A tyrosine on a helix of ferredoxin from Bacteriovorax stolpii is the landmark of this site, offering a binder an aromatic ring and a hydroxyl amid many charged side chains. The binder is a nanobody, numbered sequentially along its chain. All structures and binding outcomes here come from a prediction model, not from measurement.

Target: MKECIDNCLNCFRVCEEAVSRAIESSNINTEHVKLLQACATICMTSAEFMMIESNYHYDTCGLCAKICRACAKDCENGSEAWMQECYEACTKCAYSCEGMSKMGH

Starting nanobody: QVKLQESGGGLVQPGESLTLSCAVSVRSFSTYALGWYRQAPGKQREMVASISTKGRTTYLDSVKGRFTVSRDNTKNTVKLQMNSLKPEDTAIYYCNAVDEDDPDGEWYWGQGTQVTVSS

This is the structural model for those sequences.
């Protein structure tokens, strides 16, 4: 559980920083910004539910894995360092959250 | 429908190596990202390693440098080379697959293979 919490907190930070960089672009991709913010929100929520040992963390981790995969895909081919950091953080978080969502079985 | 079958688990002594293999039955194997997970009794299922369609890898921090994930798109297999095994690596190991181009796609899981490192 601790590693998944840490991955979610890191992904939250990285996605929020990515929002800041994306909105400074001369050609803002609004759908990318929305996805980054959605990813940051679900990562923070999943981390909090795991920290308080809420049984709802199985559901939020499942959604977190889904959104983080979408976010990682958007960042995968970006040439800028912050996009590559976003890809790595979202990929790690998606995979750990997918595993965590299976504990409710 | 995607079917996964793990093999290569067993009982080993600390410091020894094992190679896990997962056969993935699917027509479009090259579009799937693949992963290895492990679960010890009473613990969460944790990601160990993943490999993208382009061969990009991610590892659990505690296995970095000891474990290597690889894929063979001609044989539809993903492998996990596990070196310098420790008692804390004892778990059931699962492979999984997800269509990398479909964020809404299902995750498909194998049935698992037991790895036991004697203490």
């Amino acid at each position: 559980m601790k590693e998944c919490i840490d991955n979610c907190l890191n992904c939250f930070r990285v996605c929020e920083e990515a929002v800041s960089r994306a909105i400074e672009s001369s050609n803002i991709n609004t759908e990318h910004v929305k996805l980054l913010q959605a990813c940051a929100t679900i990562c923070m929520t999943s981390a909090e539910f795991m920290m308080i040992e809420s049984n709802y963390h199985y559901d939020t981790c499942g959604l977190c894995a889904k959104i983080c995969r979408a976010c990682a895909k958007d960042c995968e081919n970006g040439s800028e360092a912050w996009m590559q950091e976003c890809y790595e953080a979202c990929t790690k978080c998606a995979y750990s959250c997918e595993g965590m969502s299976k504990m409710g079985h | 429908q995607v079917k996964l079958q793990e093999s290569g688990g067993g009982l080993v002594q600390p410091g020894e190596s094992l190679t896990l293999s997962c056969a993935v039955s699917v027509r479009s194997f090259s579009t799937y990202a693949l992963g290895w997970y492990r679960q010890a009794p009473g613990k969460q299922r944790e990601m160990v390693a993943s490999i993208s369609t382009k061969g990009r890898t991610t590892y659990l921090d505690s296995v970095k440098g000891r474990f290597t994930v690889s894929r063979d798109n001609t044989k539809n297999t993903v492998k996990l080379q596990m070196n310098s095994l420790k008692p804390e690596d004892t778990a059931i190991y699962y492979c999984n697959a997800v269509d990398e181009d479909d964020p809404d796609g299902e995750w498909y899981w194998g049935q698992g293979t037991q790895v036991t490192v004697s203490s």

At the outset, the nanobody's Y37, M47, S50 and W107 surround that tyrosine, the target's Y95. CDR3 runs past target R69 and K73, while CDR2 faces Y87, E88 and K92. Each candidate makes substitutions in the running best and is compared with it.

## Candidate 1

With A to G at position 33 and S to D at position 50, predicted affinity increases. Serine already lay against target Y95; aspartate adds a hydrogen bond to it and reaches T91. Position 33 gives up a faint Y95 contact, and nanobody S52 and R56 gain hydrogen bonds to target E76. The credit cannot be divided, and both substitutions carry forward.

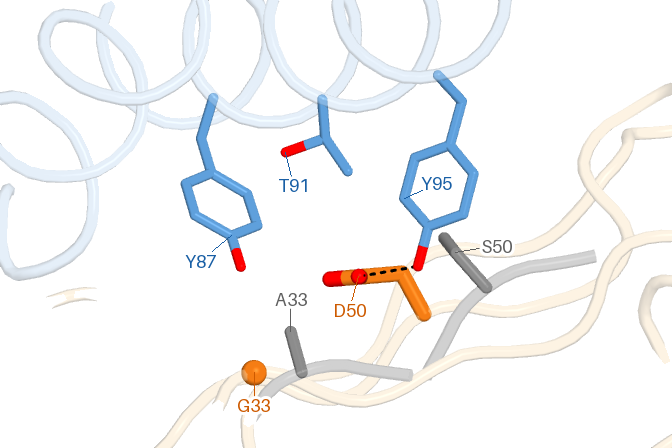
S to D at position 50 and A to G at 33 near target Y87, T91 and Y95, with old side chains gray, new ones orange and target residues blue. Throughout, dashed lines are the polar contacts of just the one model drawn; some don't hold up in repeat predictions, and the text doesn't count them.

## Candidate 2

T to S at position 58 brings a large predicted loss. Threonine rested against target T91 and K92, whereas with serine the model finds no reliable placement. The missing methyl may have supported that packing. Threonine stays.

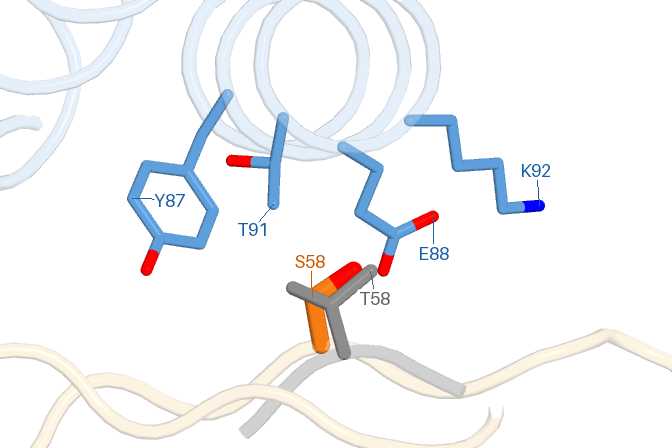
T to S at position 58, with target E88, T91 and K92.

## Candidate 3

Computed binding goes down with K to N at position 54 and P to D at position 103. N54 hydrogen-bonds to target E76, where lysine had packed, and D103 trades a glancing K66 contact for a backbone bond to R69. Nanobody D101 loses its salt bridge to target K73, which may outweigh these additions. Neither substitution is kept.

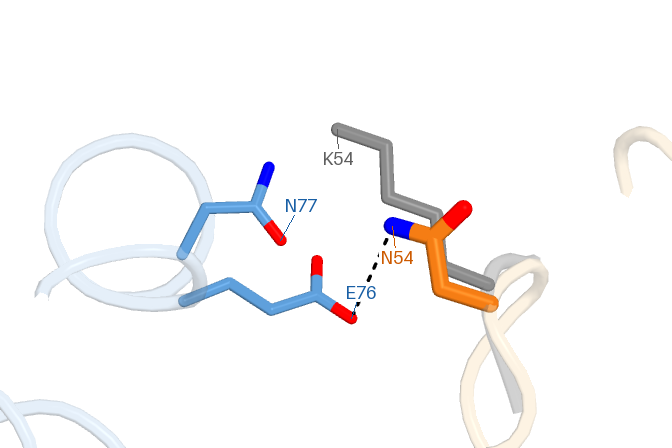
K to N at position 54, with target E76 and N77.

## Candidate 4

D to N at position 50 gives a predicted gain and becomes the running best. Asparagine still touches target Y95, though the hydrogen bond and T91 contact go. The backbone of nanobody L34 now bonds to Y95 instead. A neutral group probably sits more comfortably against the ring, since burying a carboxylate is costly.

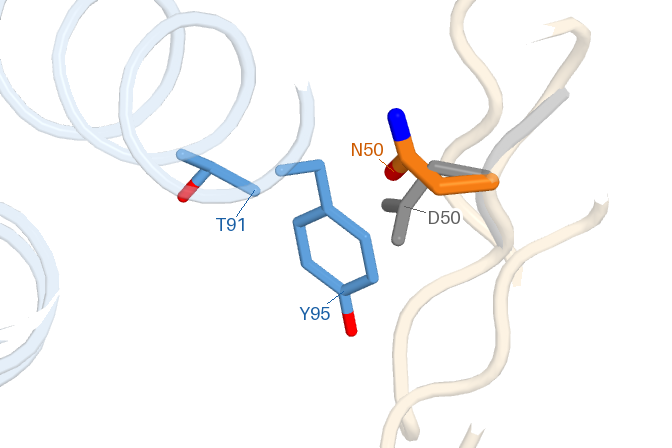
D to N at position 50, with target T91 and Y95 and the old binder laid onto the new pose.

## Candidate 5

After S to D at position 28 and T to N at position 58, computed binding goes up, and both are retained. Position 28 makes no lasting contact either way, and asparagine leans on target K92 as threonine did. Elsewhere, nanobody E100 leaves the like-charged target E76 and hydrogen-bonds to Y95, although D101 moves near E76. The local contacts do not explain the gain.

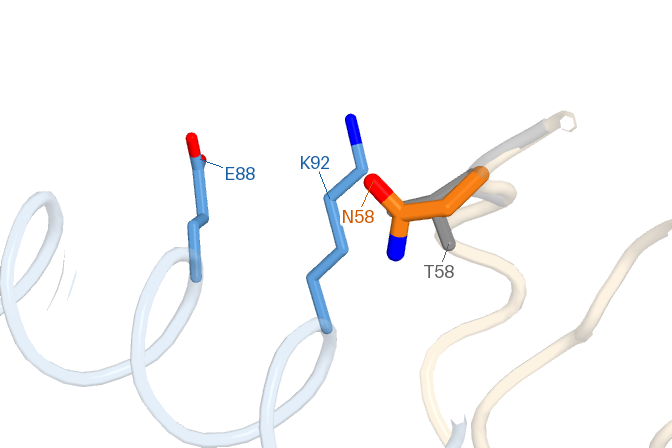
T to N at position 58, with target E88 and K92.

## Candidate 6

N to Y at position 96 and D to Y at position 101 send predicted affinity sharply down. N96 only grazed target Y95 and E98, while D101 formed a salt bridge with K73. The new complex is too uncertain to read, so crowding and the loss of that charge are only possible causes. The pair is dropped.

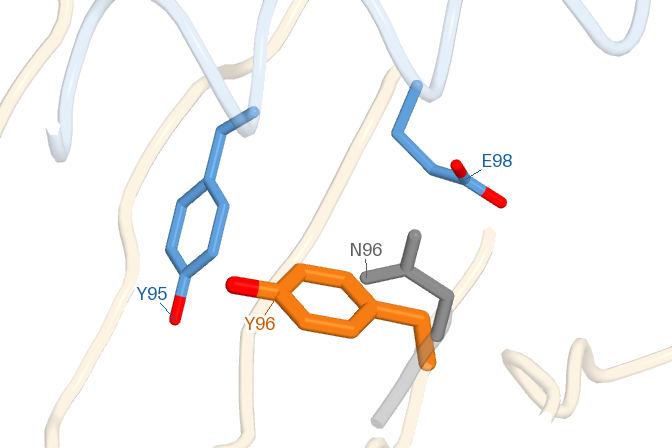
N to Y at position 96, with target Y95 and E98.

## Candidate 7

N to L at position 50, with D to N at position 101, leaves computed binding about level. Leucine meets target Y95 as asparagine did, and N101 replaces the K73 salt bridge with a hydrogen bond, shedding the repulsion from E76. Those effects may cancel. The running best stands.

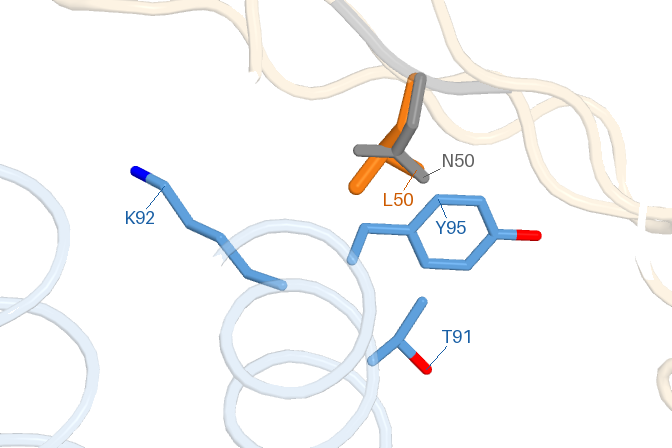
N to L at position 50, with target T91, K92 and Y95.

## Candidate 8

V to Y at position 98 and W to Y at position 107 produce a steep predicted loss and are discarded. Position 98 still touches target R69. Y107 keeps contact with R69, Y95 and E98, but lacks tryptophan's reach to A94 and its hydrogen bond to E98. Nanobody D99 also loses its backbone bond to R69. The smaller ring at 107 is a plausible cause, though not isolated here.

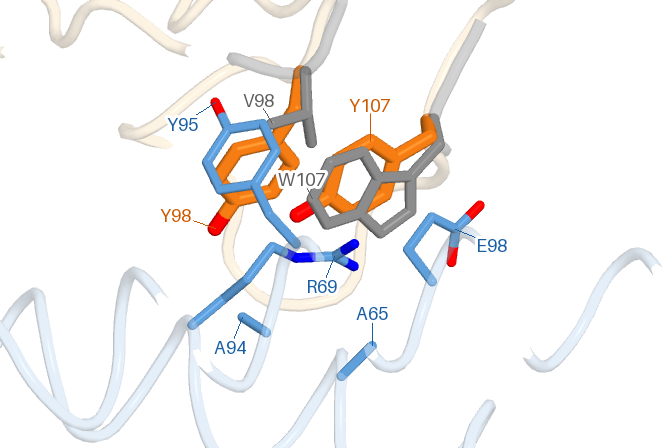
W to Y at position 107 and V to Y at 98, with target R69, A94, Y95 and E98.

## Candidate 9

With N to K at position 58 and D to S at position 104, computed binding falls a long way. The nanobody adopts a different pose: K58 abandons target K92 for Q84 and Y87, and S104, where aspartate only skimmed R69, bonds to it through the backbone and touches K66. Repulsion between the lysines at 58 and 92 could contribute. Neither substitution carries forward.

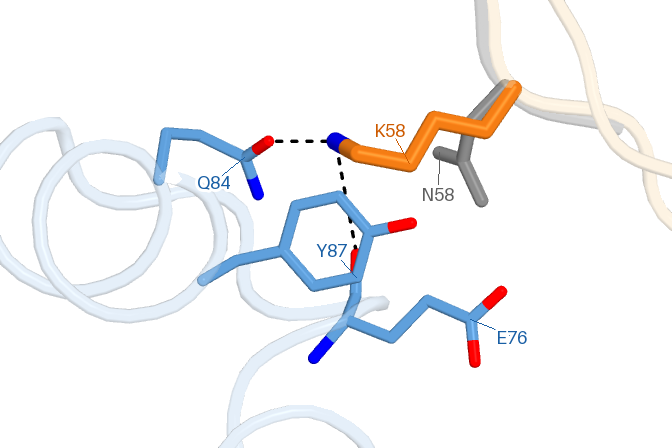
N to K at position 58, with target Q84 and Y87 and the old binder laid onto the new pose.

## Candidate 10

W to L at position 107 decreases predicted affinity greatly. Leucine touches only target E98, giving up R69, A94, Y95 and the hydrogen bond. Together with the tyrosine variant, this suggests that the position needs both the broad indole and its NH donor. Tryptophan remains.

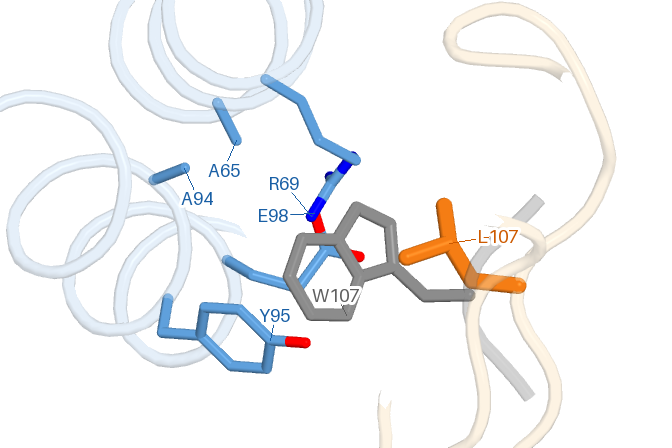
W to L at position 107, with target R69, A94, Y95 and E98.

## Candidate 11

Y to F at position 59 makes no appreciable difference to computed binding. Tyrosine merely brushed target E3 and K92, and phenylalanine makes no sustained contact, so the hydroxyl seems dispensable. The running best keeps tyrosine.

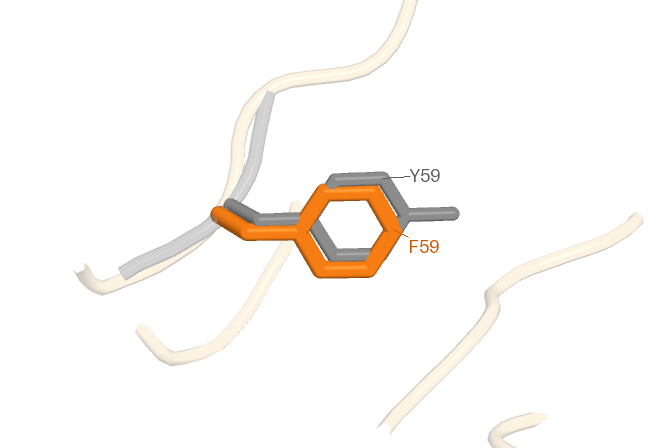
Y to F at position 59, with no target residue close enough to draw.

## Candidate 12

Predicted affinity holds steady with G to D at position 105. Both residues bond to target R69 through the backbone, and the added carboxylate forms no salt bridge, which may be why it adds nothing. Glycine stays.

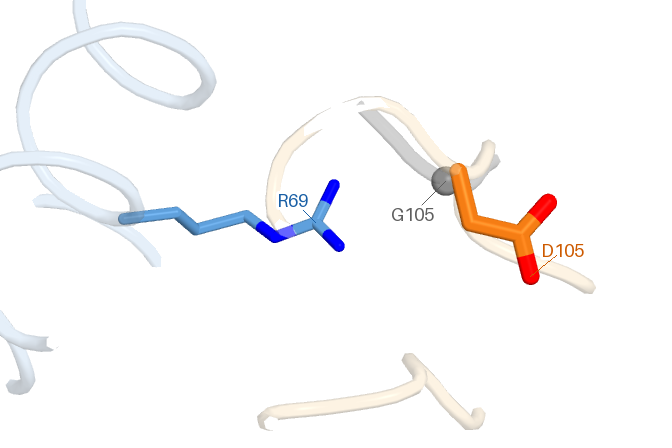
G to D at position 105, with target R69.

## Candidate 13

R to I at position 56 and G to Y at position 105 cause a large predicted loss. Isoleucine gives up the salt bridge to target E88 but lies against E88, T91 and K92. Y105 meets R69 by packing, and the backbone bonds from nanobody positions 102, 103 and 105 to R69 disappear. A disturbed CDR3 may be responsible, but the substitutions are not separated, and both are dropped.

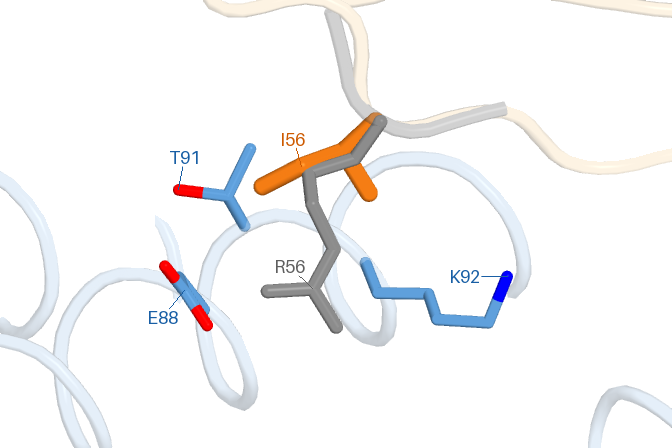
R to I at position 56, with target E88, T91 and K92 and the old binder laid onto the new pose.

## Candidate 14

R to L at position 56 increases predicted affinity and is kept. The salt bridge to target E88 goes, while leucine settles against Y87, E88 and T91. Nanobody S52 and K54 also gain contacts with Y87. Covering this ring and the neighbouring nonpolar atoms is apparently worth more than an exposed ion pair.

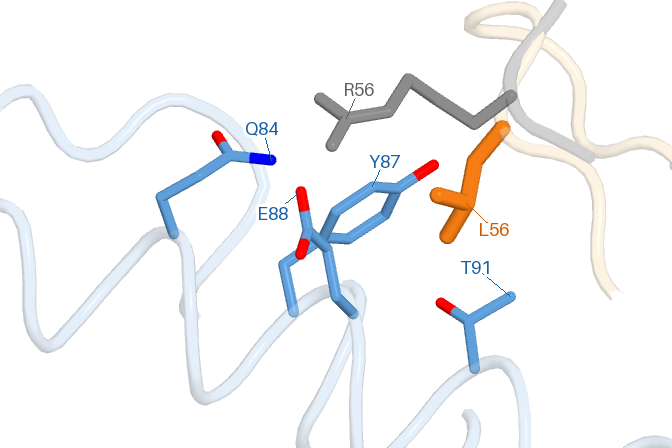
R to L at position 56, with target Y87, E88 and T91.

## Candidate 15

With L to I at position 34 and N to A at position 50, computed binding is essentially unchanged. Position 34 remains marginal to target Y95, and alanine touches the tyrosine as asparagine did, suggesting that the amide is not essential. The running best is unaltered.

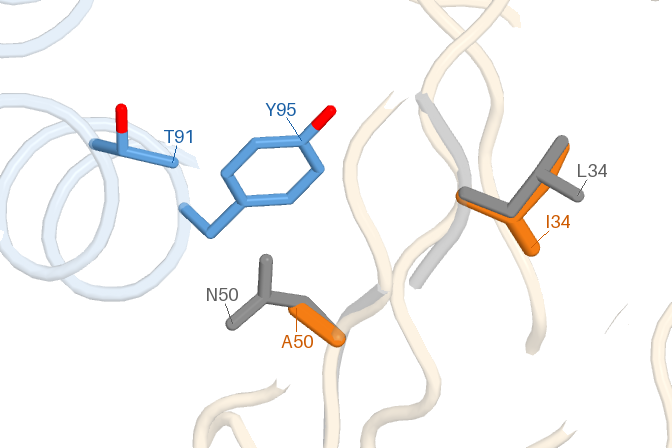
N to A at position 50 and L to I at 34, with target T91 and Y95.

## Candidate 16

N to Y at position 58 and D to N at position 101 lower predicted affinity, and neither is adopted. The new tyrosine keeps the target K92 contact and adds packing and a hydrogen bond to E88's backbone, but nanobody L56 loses target T91. N101 again hydrogen-bonds to K73 in place of the salt bridge. Since N101 was tolerated in candidate 7, the bulky ring is the likelier cause.

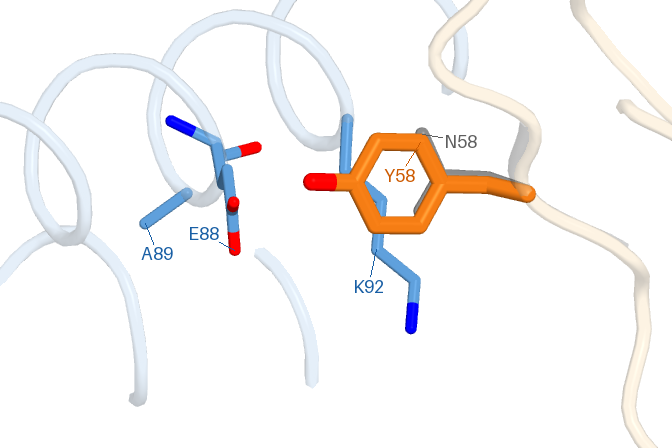
N to Y at position 58, with target E88, A89 and K92.

## Candidate 17

G to S at position 33 and G to D at position 35 drive computed binding far down. Both glycines sat at the fringe of target Y95, and the model cannot place the variant with confidence. Added side chains, especially a charged one, may crowd the tyrosine. Both glycines stay.

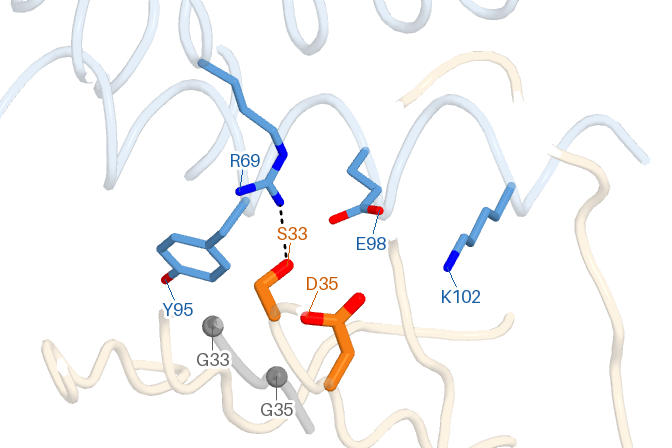
G to D at position 35 and G to S at 33, with target R69, Y95 and E98.

## What the target asks for

The overall best is candidate 14, carrying D28, G33, N50, L56 and N58. Its predicted affinity is far above that of the start, and its interface is modelled with confidence.

Final nanobody: QVKLQESGGGLVQPGESLTLSCAVSVRDFSTYGLGWYRQAPGKQREMVANISTKGLTNYLDSVKGRFTVSRDNTKNTVKLQMNSLKPEDTAIYYCNAVDEDDPDGEWYWGQGTQVTVSS

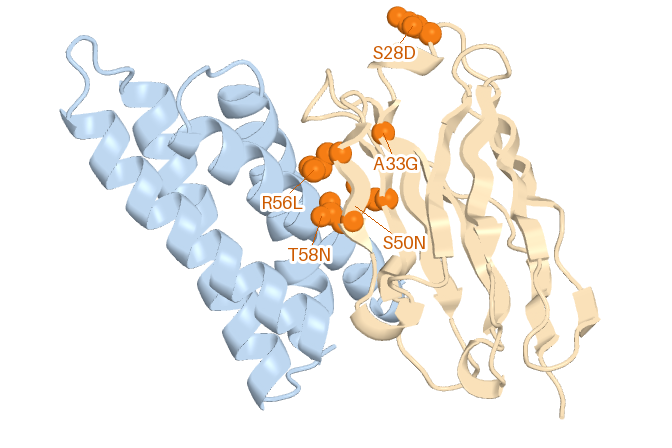
The final complex, with the target pale blue, the binder pale orange and side chains that differ from the start as orange spheres.

The predictions favor enclosing target Y95 with nanobody Y37, M47, W107 and a neutral residue at 50, where asparagine, leucine and alanine appear comparable. Tryptophan at 107 is the clearest requirement, spanning target R69, A94 and Y95 and bonding to E98. They also favor leucine at 56 against target Y87 and T91, asparagine or threonine at 58 beside K92, and a CDR3 whose backbone bonds to R69, with aspartate or possibly asparagine at 101 facing K73.

The models disfavor smaller residues at 107 and serine at 58, and they prefer asparagine to aspartate at 50. On evidence from paired substitutions only, they also caution against lysine or tyrosine at 58, tyrosine at 96 or 105, and replacing the glycines at 33 and 35.